The binder covers a patch of β-strands, adjoining loops and a short helical stretch on a VOC domain-containing protein from the Terrabacteria group. Most side chains on this surface are small or polar. All structures and changes in binding described here come from computation, not experiment.

Target sequence: MPLSAYRVRASIAVSDIHRAVEFYEGKLGLRALQSGPSAHVAGGSRTYGSGGGPALNVYQSVTAGKSPATLATWYVDDLDEIVDELTSTGVEFTRYDQLEHDAKGITARAGGGRIAWFQDPDGNTFAIEADV

Starting minibinder, 86 residues: SRRRRKRRRKRILATLIQRIFEIGKAQKGLSDKQLAPIDAQLHMLQNFYEYGDVDNLDLYLRSARRILRGNPALVAVVDDARRELQ

In silico complex, binder last:
């Protein structure tokens, strides 16, 4: 298939781009691909890199927060360290009634590996996973 | 200058984007069919803004008007941007 040769990025609808910048940059630590003093959100969107390439296009829209689905997942080496860092910046990890979460919100998966979920201010859901 | 013309076009585009969003957000009870063209236009116009793609802004505004034709309030703000571009 011709798309496998090309990078992809997710498009994430948010209701308030300024609030989104506080979350995606201030709490998650993502960096916009365009940086500097003029890299403001006057157009209503910001594109973030992750893992060495473009990963998320966050854009202000009327469709924000309509899906409960997990929209994207980061795979990390040390889940406890990453969860601790994100908690320290103000990210709250989601607890589901059907799952057992440790004190940090991390769930062990059947068959190995661990996962934690969080939401942005509009309820867009993301996950962070590690093999161990 | 070309730099001044580009800045002016980006300002027109940014104003239009914000007005589409604010008016669309204030409209209550829209179906998914009515929301989709608003979202598509916001996504497209915001990408044009982010990449500085404004040389064809007149064509983008005509396309936006056609796509939003079922929404008179949004057509009016697109027409305001078209007049300002003249």
């Amino acid at each position: 298939m011709p798309l496998s040769a090309y990078r992809v990025r997710a498009s994430i609808a948010v209701s308030d781009i300024h609030r989104a910048v506080e979350f995606y940059e201030g709490k998650l630590g993502l960096r916009a691909l365009q940086s500097g003093p003029s890299a403001h959100v006057a157009g209503g969107s910001r594109t973030y890199g992750s893992g060495g390439g473009p990963a998320l296009n966050v854009y202000q829209s009327v469709t924000a927060g309509k899906s409960p689905a997990t929209l994207a997942t980061w795979y990390v080496d040390d889940l406890d360290e990453i969860v601790d860092e994100l908690t320290s910046t103000g990210v709250e990890f989601t607890r589901y009634d059907q799952l057992e979460h440790d004190a940090k919100g991390i769930t062990a998966r059947a068959g190995g590996g661990r996962i934690a979920w969080f939401q942005d201010p509009d309820g867009n859901t993301f996950a962070i996973e590690a093999d161990v | 200058s070309r730099r001044r013309r580009k800045r002016r076009r980006k300002r027109i585009l940014a104003t239009l984007i914000q007005r589409i969003f604010e008016i669309g957000k204030a409209q209550k009870g829209l179906s998914d069919k009515q929301l989709a063209p608003i979202d598509a236009q916001l996504h497209m116009l915001q990408n044009f803004y982010e990449y500085g793609d404004v040389d064809n802004l007149d064509l983008y505004l005509r396309s936006a008007r056609r796509i939003l034709r079922g929404n008179p309030a949004l057509v009016a703000v697109v027409d305001d941007a078209r007049r300002e571009l003249q």

From the binder's first helix, A14 and I17 rest on target A42 and G43, and F21 lies against target S15, Q60 and S61. The second helix runs from a salt bridge between its D32 and target K66, past the target's V62 loop and across the strands. Each round makes swaps in the best design so far, called the reference.

Round 1 tries I23T/Y49A, and predicted affinity falls sharply. Binder I23, in the first helix, has no stable contact with the target, while Y49, in the second, covers target A42 and G43. The variant cannot be placed reliably on the target. Losing the ring is a plausible cause, but this pair does not separate the swaps.

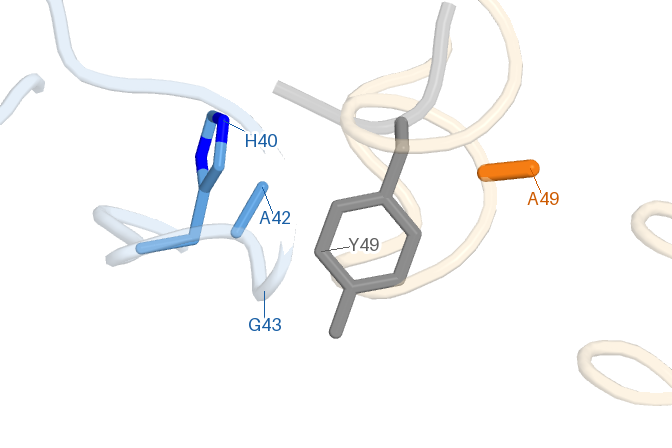
Y49A, with the old side chain in gray, the new one in orange, and target H40, A42 and G43 in blue. Dashes in these pictures mark polar contacts in a single prediction; the text follows the consensus of the predictions, so the two can differ.

In round 2, H43F/E50Q raises predicted affinity. On the second helix, F43 gives up the histidine's hydrogen bonds to target S11 and N57 but still packs against Y59, a reasonable partner for a nonpolar ring. Binder Q50 keeps hydrogen bonds to target S45 and T47, loses the one to the T47 backbone and gains one to Q34. Either swap could be responsible, and both enter the reference.

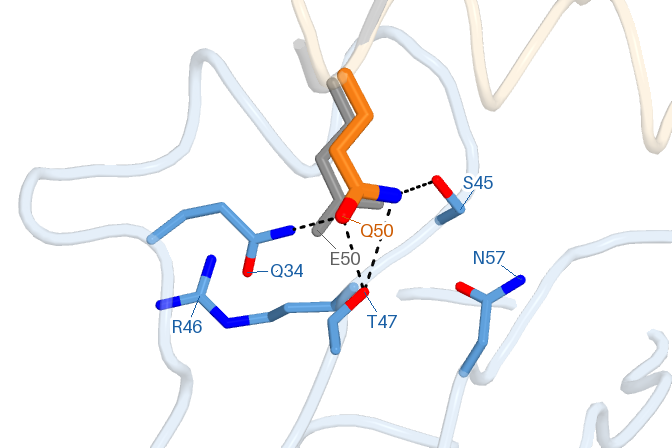
E50Q among target Q34, S45, R46, T47 and N57.

Round 3 tests Y49A/Y51E and brings a steep fall in predicted affinity. The swaps remove the ring over target A42 and G43 and the tyrosine that hydrogen-bonds to target R9. No trustworthy pose emerges, so the new contacts are unknown. Suspicion rests on Y49A, which also appears in round 1.

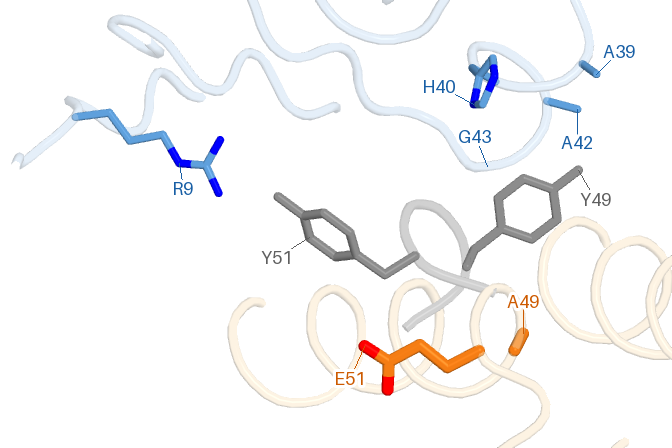
Y49A/Y51E laid onto the earlier design's pose, near target R9, A42 and G43.

With Y51E alone in round 4, predicted affinity holds steady. The bond to target R9 disappears and the glutamate finds no lasting partner, so that bond seems dispensable. This points to Y49A as the main cause of the preceding fall. The reference keeps Y51.

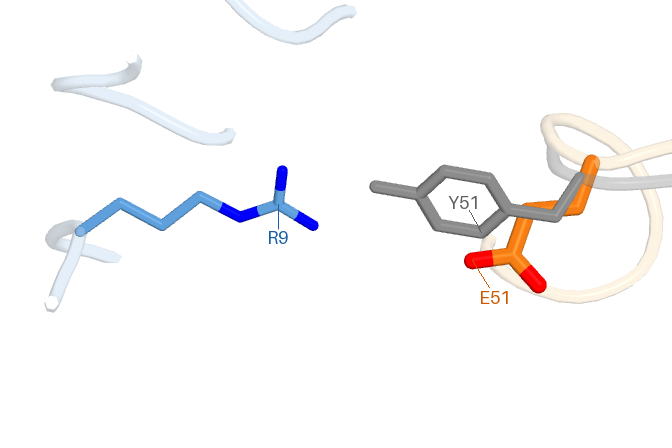
Y51E beside target R9.

Round 5 makes F21Q, and predicted affinity falls a long way. The phenylalanine lies where target S15, Q60 and S61 meet, whereas the glutamine variant has no dependable placement. A flexible, polar side chain probably cannot replace the broad, rigid face of the ring.

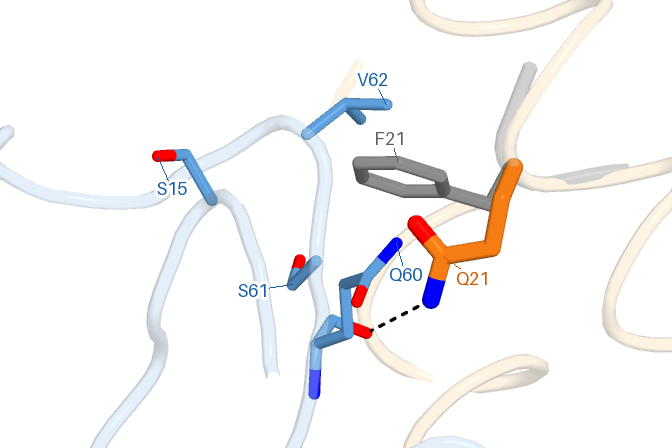
F21Q with target S15, Q60, S61 and V62.

Q50E/Y51E, in round 6, lowers predicted affinity. Binder E50 hydrogen-bonds to target S45 and T47 and packs against Q34 and R46, but the hydrogen bond to Q34 is gone. Binder position 51 again releases target R9, and binder Q46 loses its packing on target Y59. Since Y51E alone is neutral, the likely cost is Q50E, or the two nearby negative charges together.

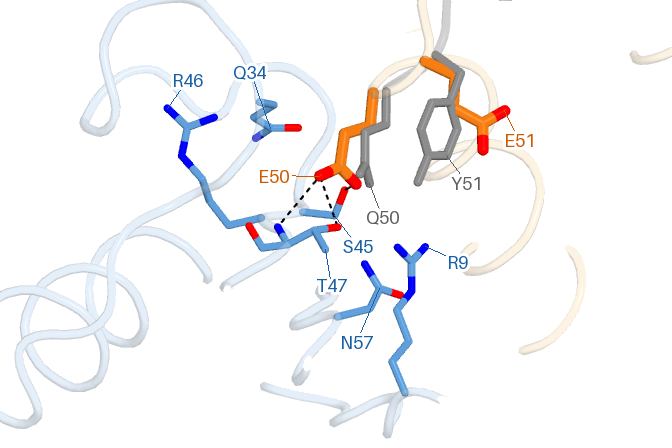
Q50E/Y51E near target R9, Q34, S45, R46 and T47.

Round 7 introduces Q41A, and predicted affinity rises. Neither side chain at this second-helix position makes a persistent target contact, although binder Y51 now hydrogen-bonds to target T47. Alanine favors helices and may steady this one, but direct contacts at position 41 do not explain the gain. The reference now carries Q41A/H43F/E50Q.

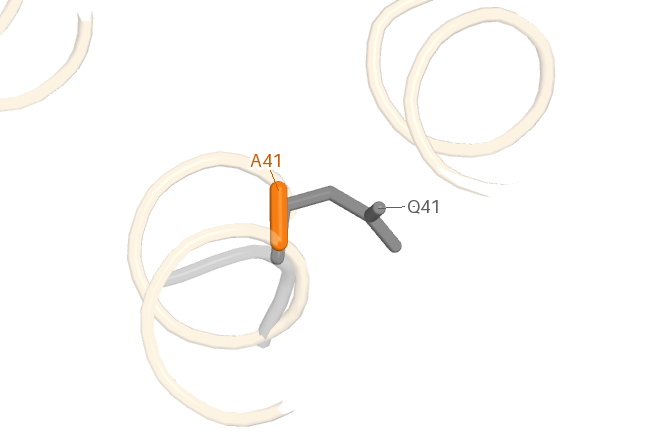
Q41A, with no target residue close enough to draw.

For F43N/Y49A in round 8, predicted affinity falls. Binder N43 still packs against target Y59, while A49 only grazes G43 and no longer reaches A42. A new hydrogen bond from binder Q50 to target N57 evidently does not compensate. Reduced aromatic packing is a likely explanation, though the share of each swap is unknown.

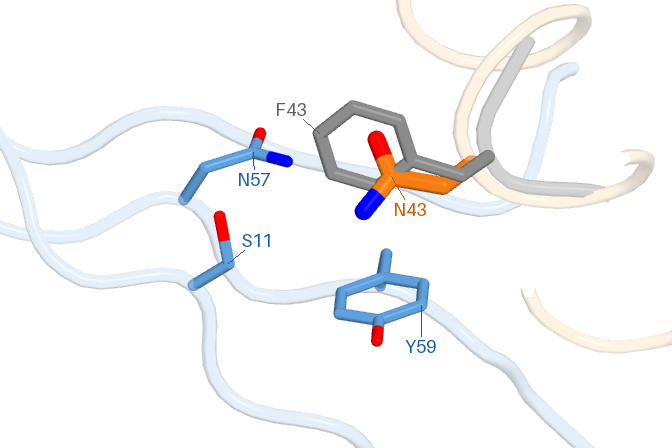
F43N beside target S11, N57 and Y59.

Round 9 combines F21T/Q50K, and the fall in predicted affinity is large. Threonine keeps the contact with target Q60 but leaves S15 and S61. Lysine hydrogen-bonds to target T47 and N57, abandoning Q34 and S45, and brings a positive charge near R46. Both swaps may contribute, and the lost ring would be consistent with round 5.

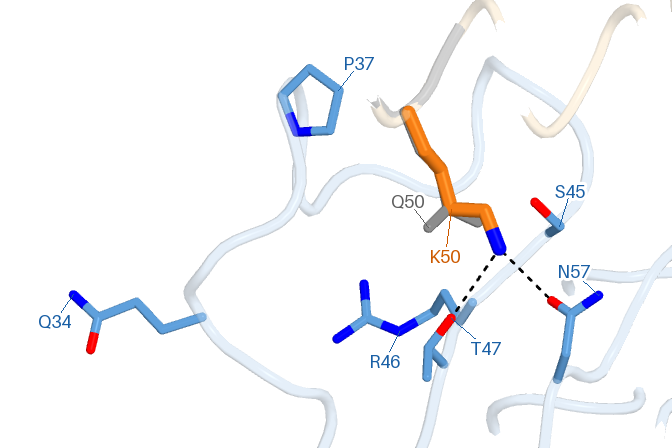
Q50K among target Q34, S45, R46, T47 and N57.

Round 10 returns to Y51E, now alongside A41, and predicted affinity is essentially unchanged. This time the tyrosine's lost partner is target T47. The glutamate again makes no stable contact, while binder Q50 picks up target N57. The tyrosine appears to add little with either partner, but the swap is not adopted.

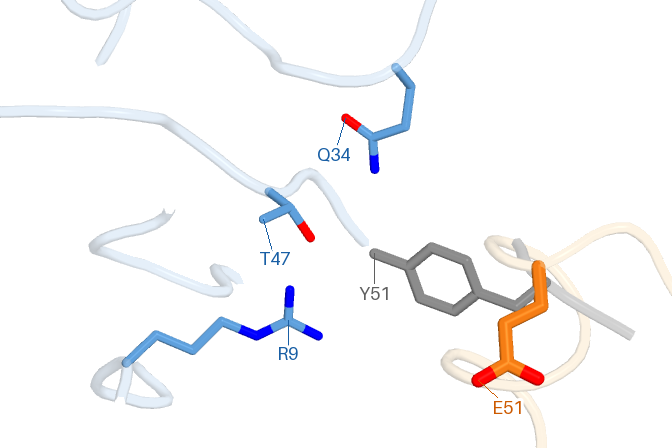
Y51E near target R9, Q34 and T47.

Q50E by itself, in round 11, leaves predicted affinity about level. The glutamine's hydrogen bonds to target Q34, S45 and T47 give way to glancing contacts with Q34, G43 and S45. The contacts do not explain why this costs so little, and the result cautions against blaming round 6 on Q50E alone. Q50 stays in the reference.

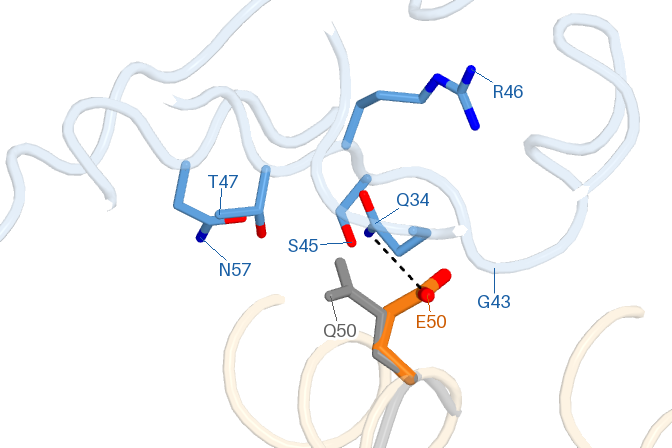
Q50E with target Q34, G43, S45 and T47.

Round 12 pairs Y49A/Q50E, and predicted affinity hardly moves. Binder A49 meets target V41 in place of A42 and G43. Binder K10 and L13 also reach V41, while I17 leaves target G43. Binder E50 hydrogen-bonds to target S45, T47 and N57 and packs against R46. This rearrangement may make up for the missing ring, so the need for Y49 seems to depend on context. The reference is unchanged.

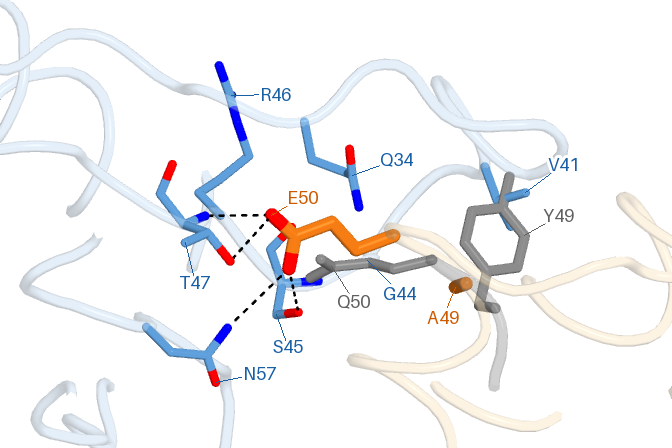
Y49A/Q50E near target V41, S45, R46, T47 and N57.

In round 13, F21V makes predicted affinity fall. Where phenylalanine packs against target S15, Q60 and S61, valine merely brushes S15, Q60 and V62. Binder K25 gains a hydrogen bond to the target's S15 backbone, without rescuing the design. Because valine is also nonpolar, the ring's size and shape probably matter beyond its hydrophobicity.

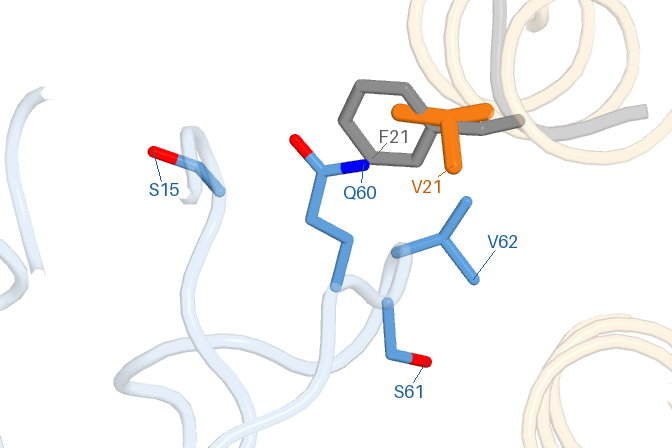
F21V beside target S15, Q60, S61 and V62.

Round 14 tests I23T/Q50E, with no appreciable change in predicted affinity, and neither swap is kept. Binder position 23 remains without a steady target partner, and E50 retains only packing on target Q34, losing the glutamine's hydrogen bonds. The outcome matches Q50E alone, which suggests that I23T is tolerated and that Y49A drives the fall in round 1.

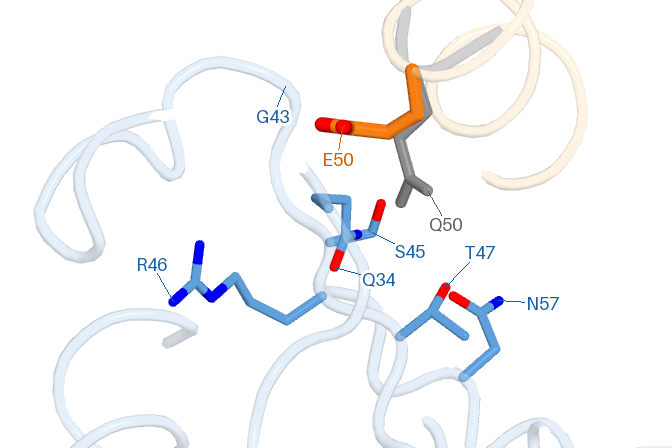
Q50E among target Q34, S45, R46, T47 and N57.

With G24A/Q46L in round 15, predicted affinity falls heavily. Binder position 24, in the first helix, skims target V62 as either glycine or alanine. Binder Q46, in the second, hydrogen-bonds to the backbone of target G44 and Q60. Leucine occupies much the same space, against target G43, G44, S45 and Y59, but cannot form those bonds.

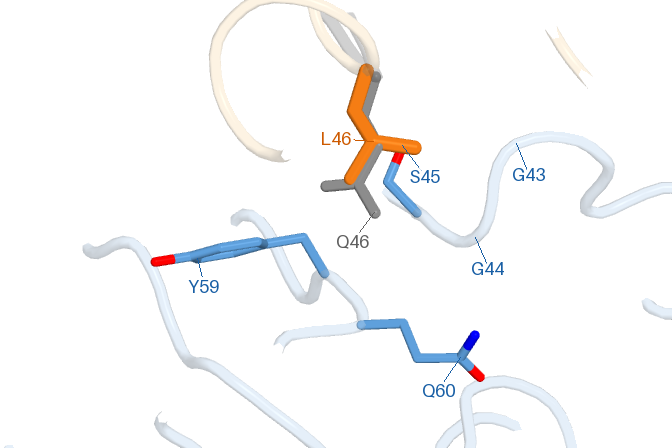
Q46L with target G43, G44, S45, Y59 and Q60.

Round 16 isolates Q46L, and predicted affinity falls. Leucine packs as in round 15, probably covering polar backbone groups that the glutamine amide would satisfy. Elsewhere, binder A14 leaves target A42, and binder Q18 and Q50 lose hydrogen bonds to target Q60 and T47, respectively. The milder fall suggests that G24A adds a cost in the pair, although its contacts do not show why.

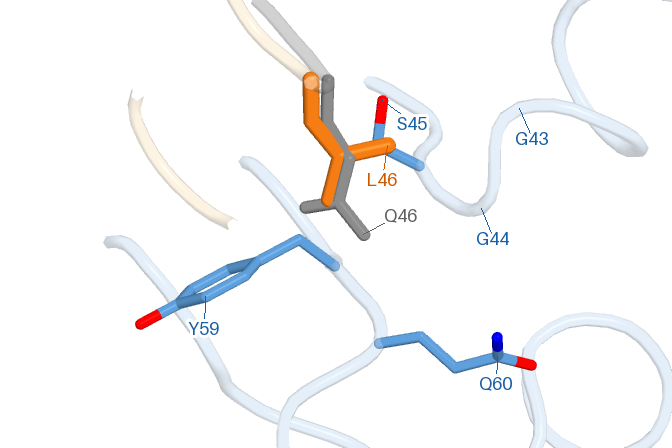
Q46L in the site formed by target G43, G44, S45, Y59 and Q60.

Round 17 makes L42Y/N47G, and predicted affinity falls steeply. Binder L42 packs against target S61. The tyrosine extends to V62 as well, while binder I38 loses its own contact there. Binder position 47 has no lasting target contact before or after. The larger ring may crowd the loop and glycine may loosen the second helix, but neither swap is tested alone.

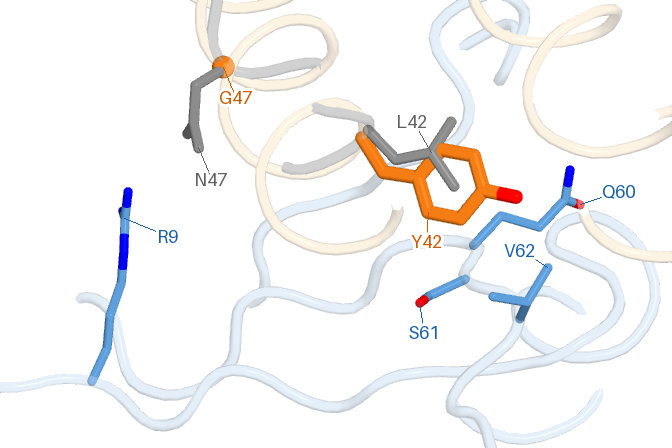
L42Y/N47G near target R9, Q60, S61 and V62.

The best design is the reference from round 7, Q41A/H43F/E50Q. Its predicted affinity is far above that of the start, and its interface is modelled with confidence.

Final sequence: SRRRRKRRRKRILATLIQRIFEIGKAQKGLSDKQLAPIDAALFMLQNFYQYGDVDNLDLYLRSARRILRGNPALVAVVDDARRELQ

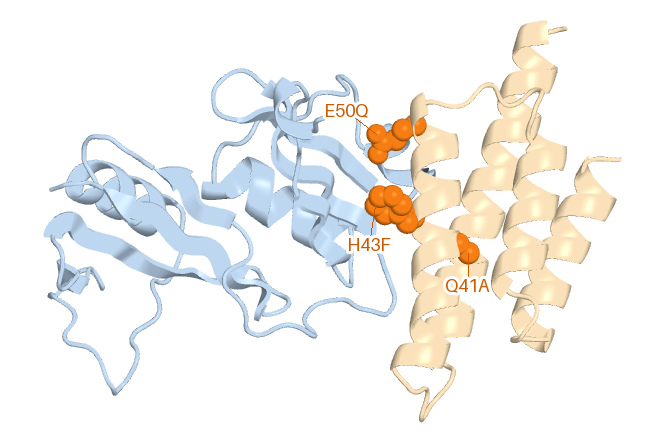
The final complex, with the target in pale blue, the binder in pale orange and the side chains changed by Q41A/H43F/E50Q as orange spheres.

Against this target, the predictions favor a broad aromatic side chain at binder position 21, over target S15, Q60 and S61, and a glutamine at 46 that can hydrogen-bond to the target backbone at G44 and Q60. They also favor alanine at 41, outside the contact surface, and the combination of F43 on target Y59 with Q50 beside target Q34, S45 and T47. Glutamate at 50 is tolerated in designs carrying A41. Tyrosine over target A42 and G43 is the safer choice at 49, since alanine breaks even only in a rearranged interface with E50. Binder positions 23 and 51 are more forgiving.

Around the target's V62 loop, binder L35, I38 and L42 supply nonpolar packing, D39 hydrogen-bonds to target Y59, S61 and T63, and D32 pairs with target K66, though no round isolates their contributions. The predictions argue against small or polar replacements at 21 and against leucine at 46. They also counsel caution with A24, Y42, N43, G47 and K50 in the binder, each seen only in a pair that lowers predicted affinity.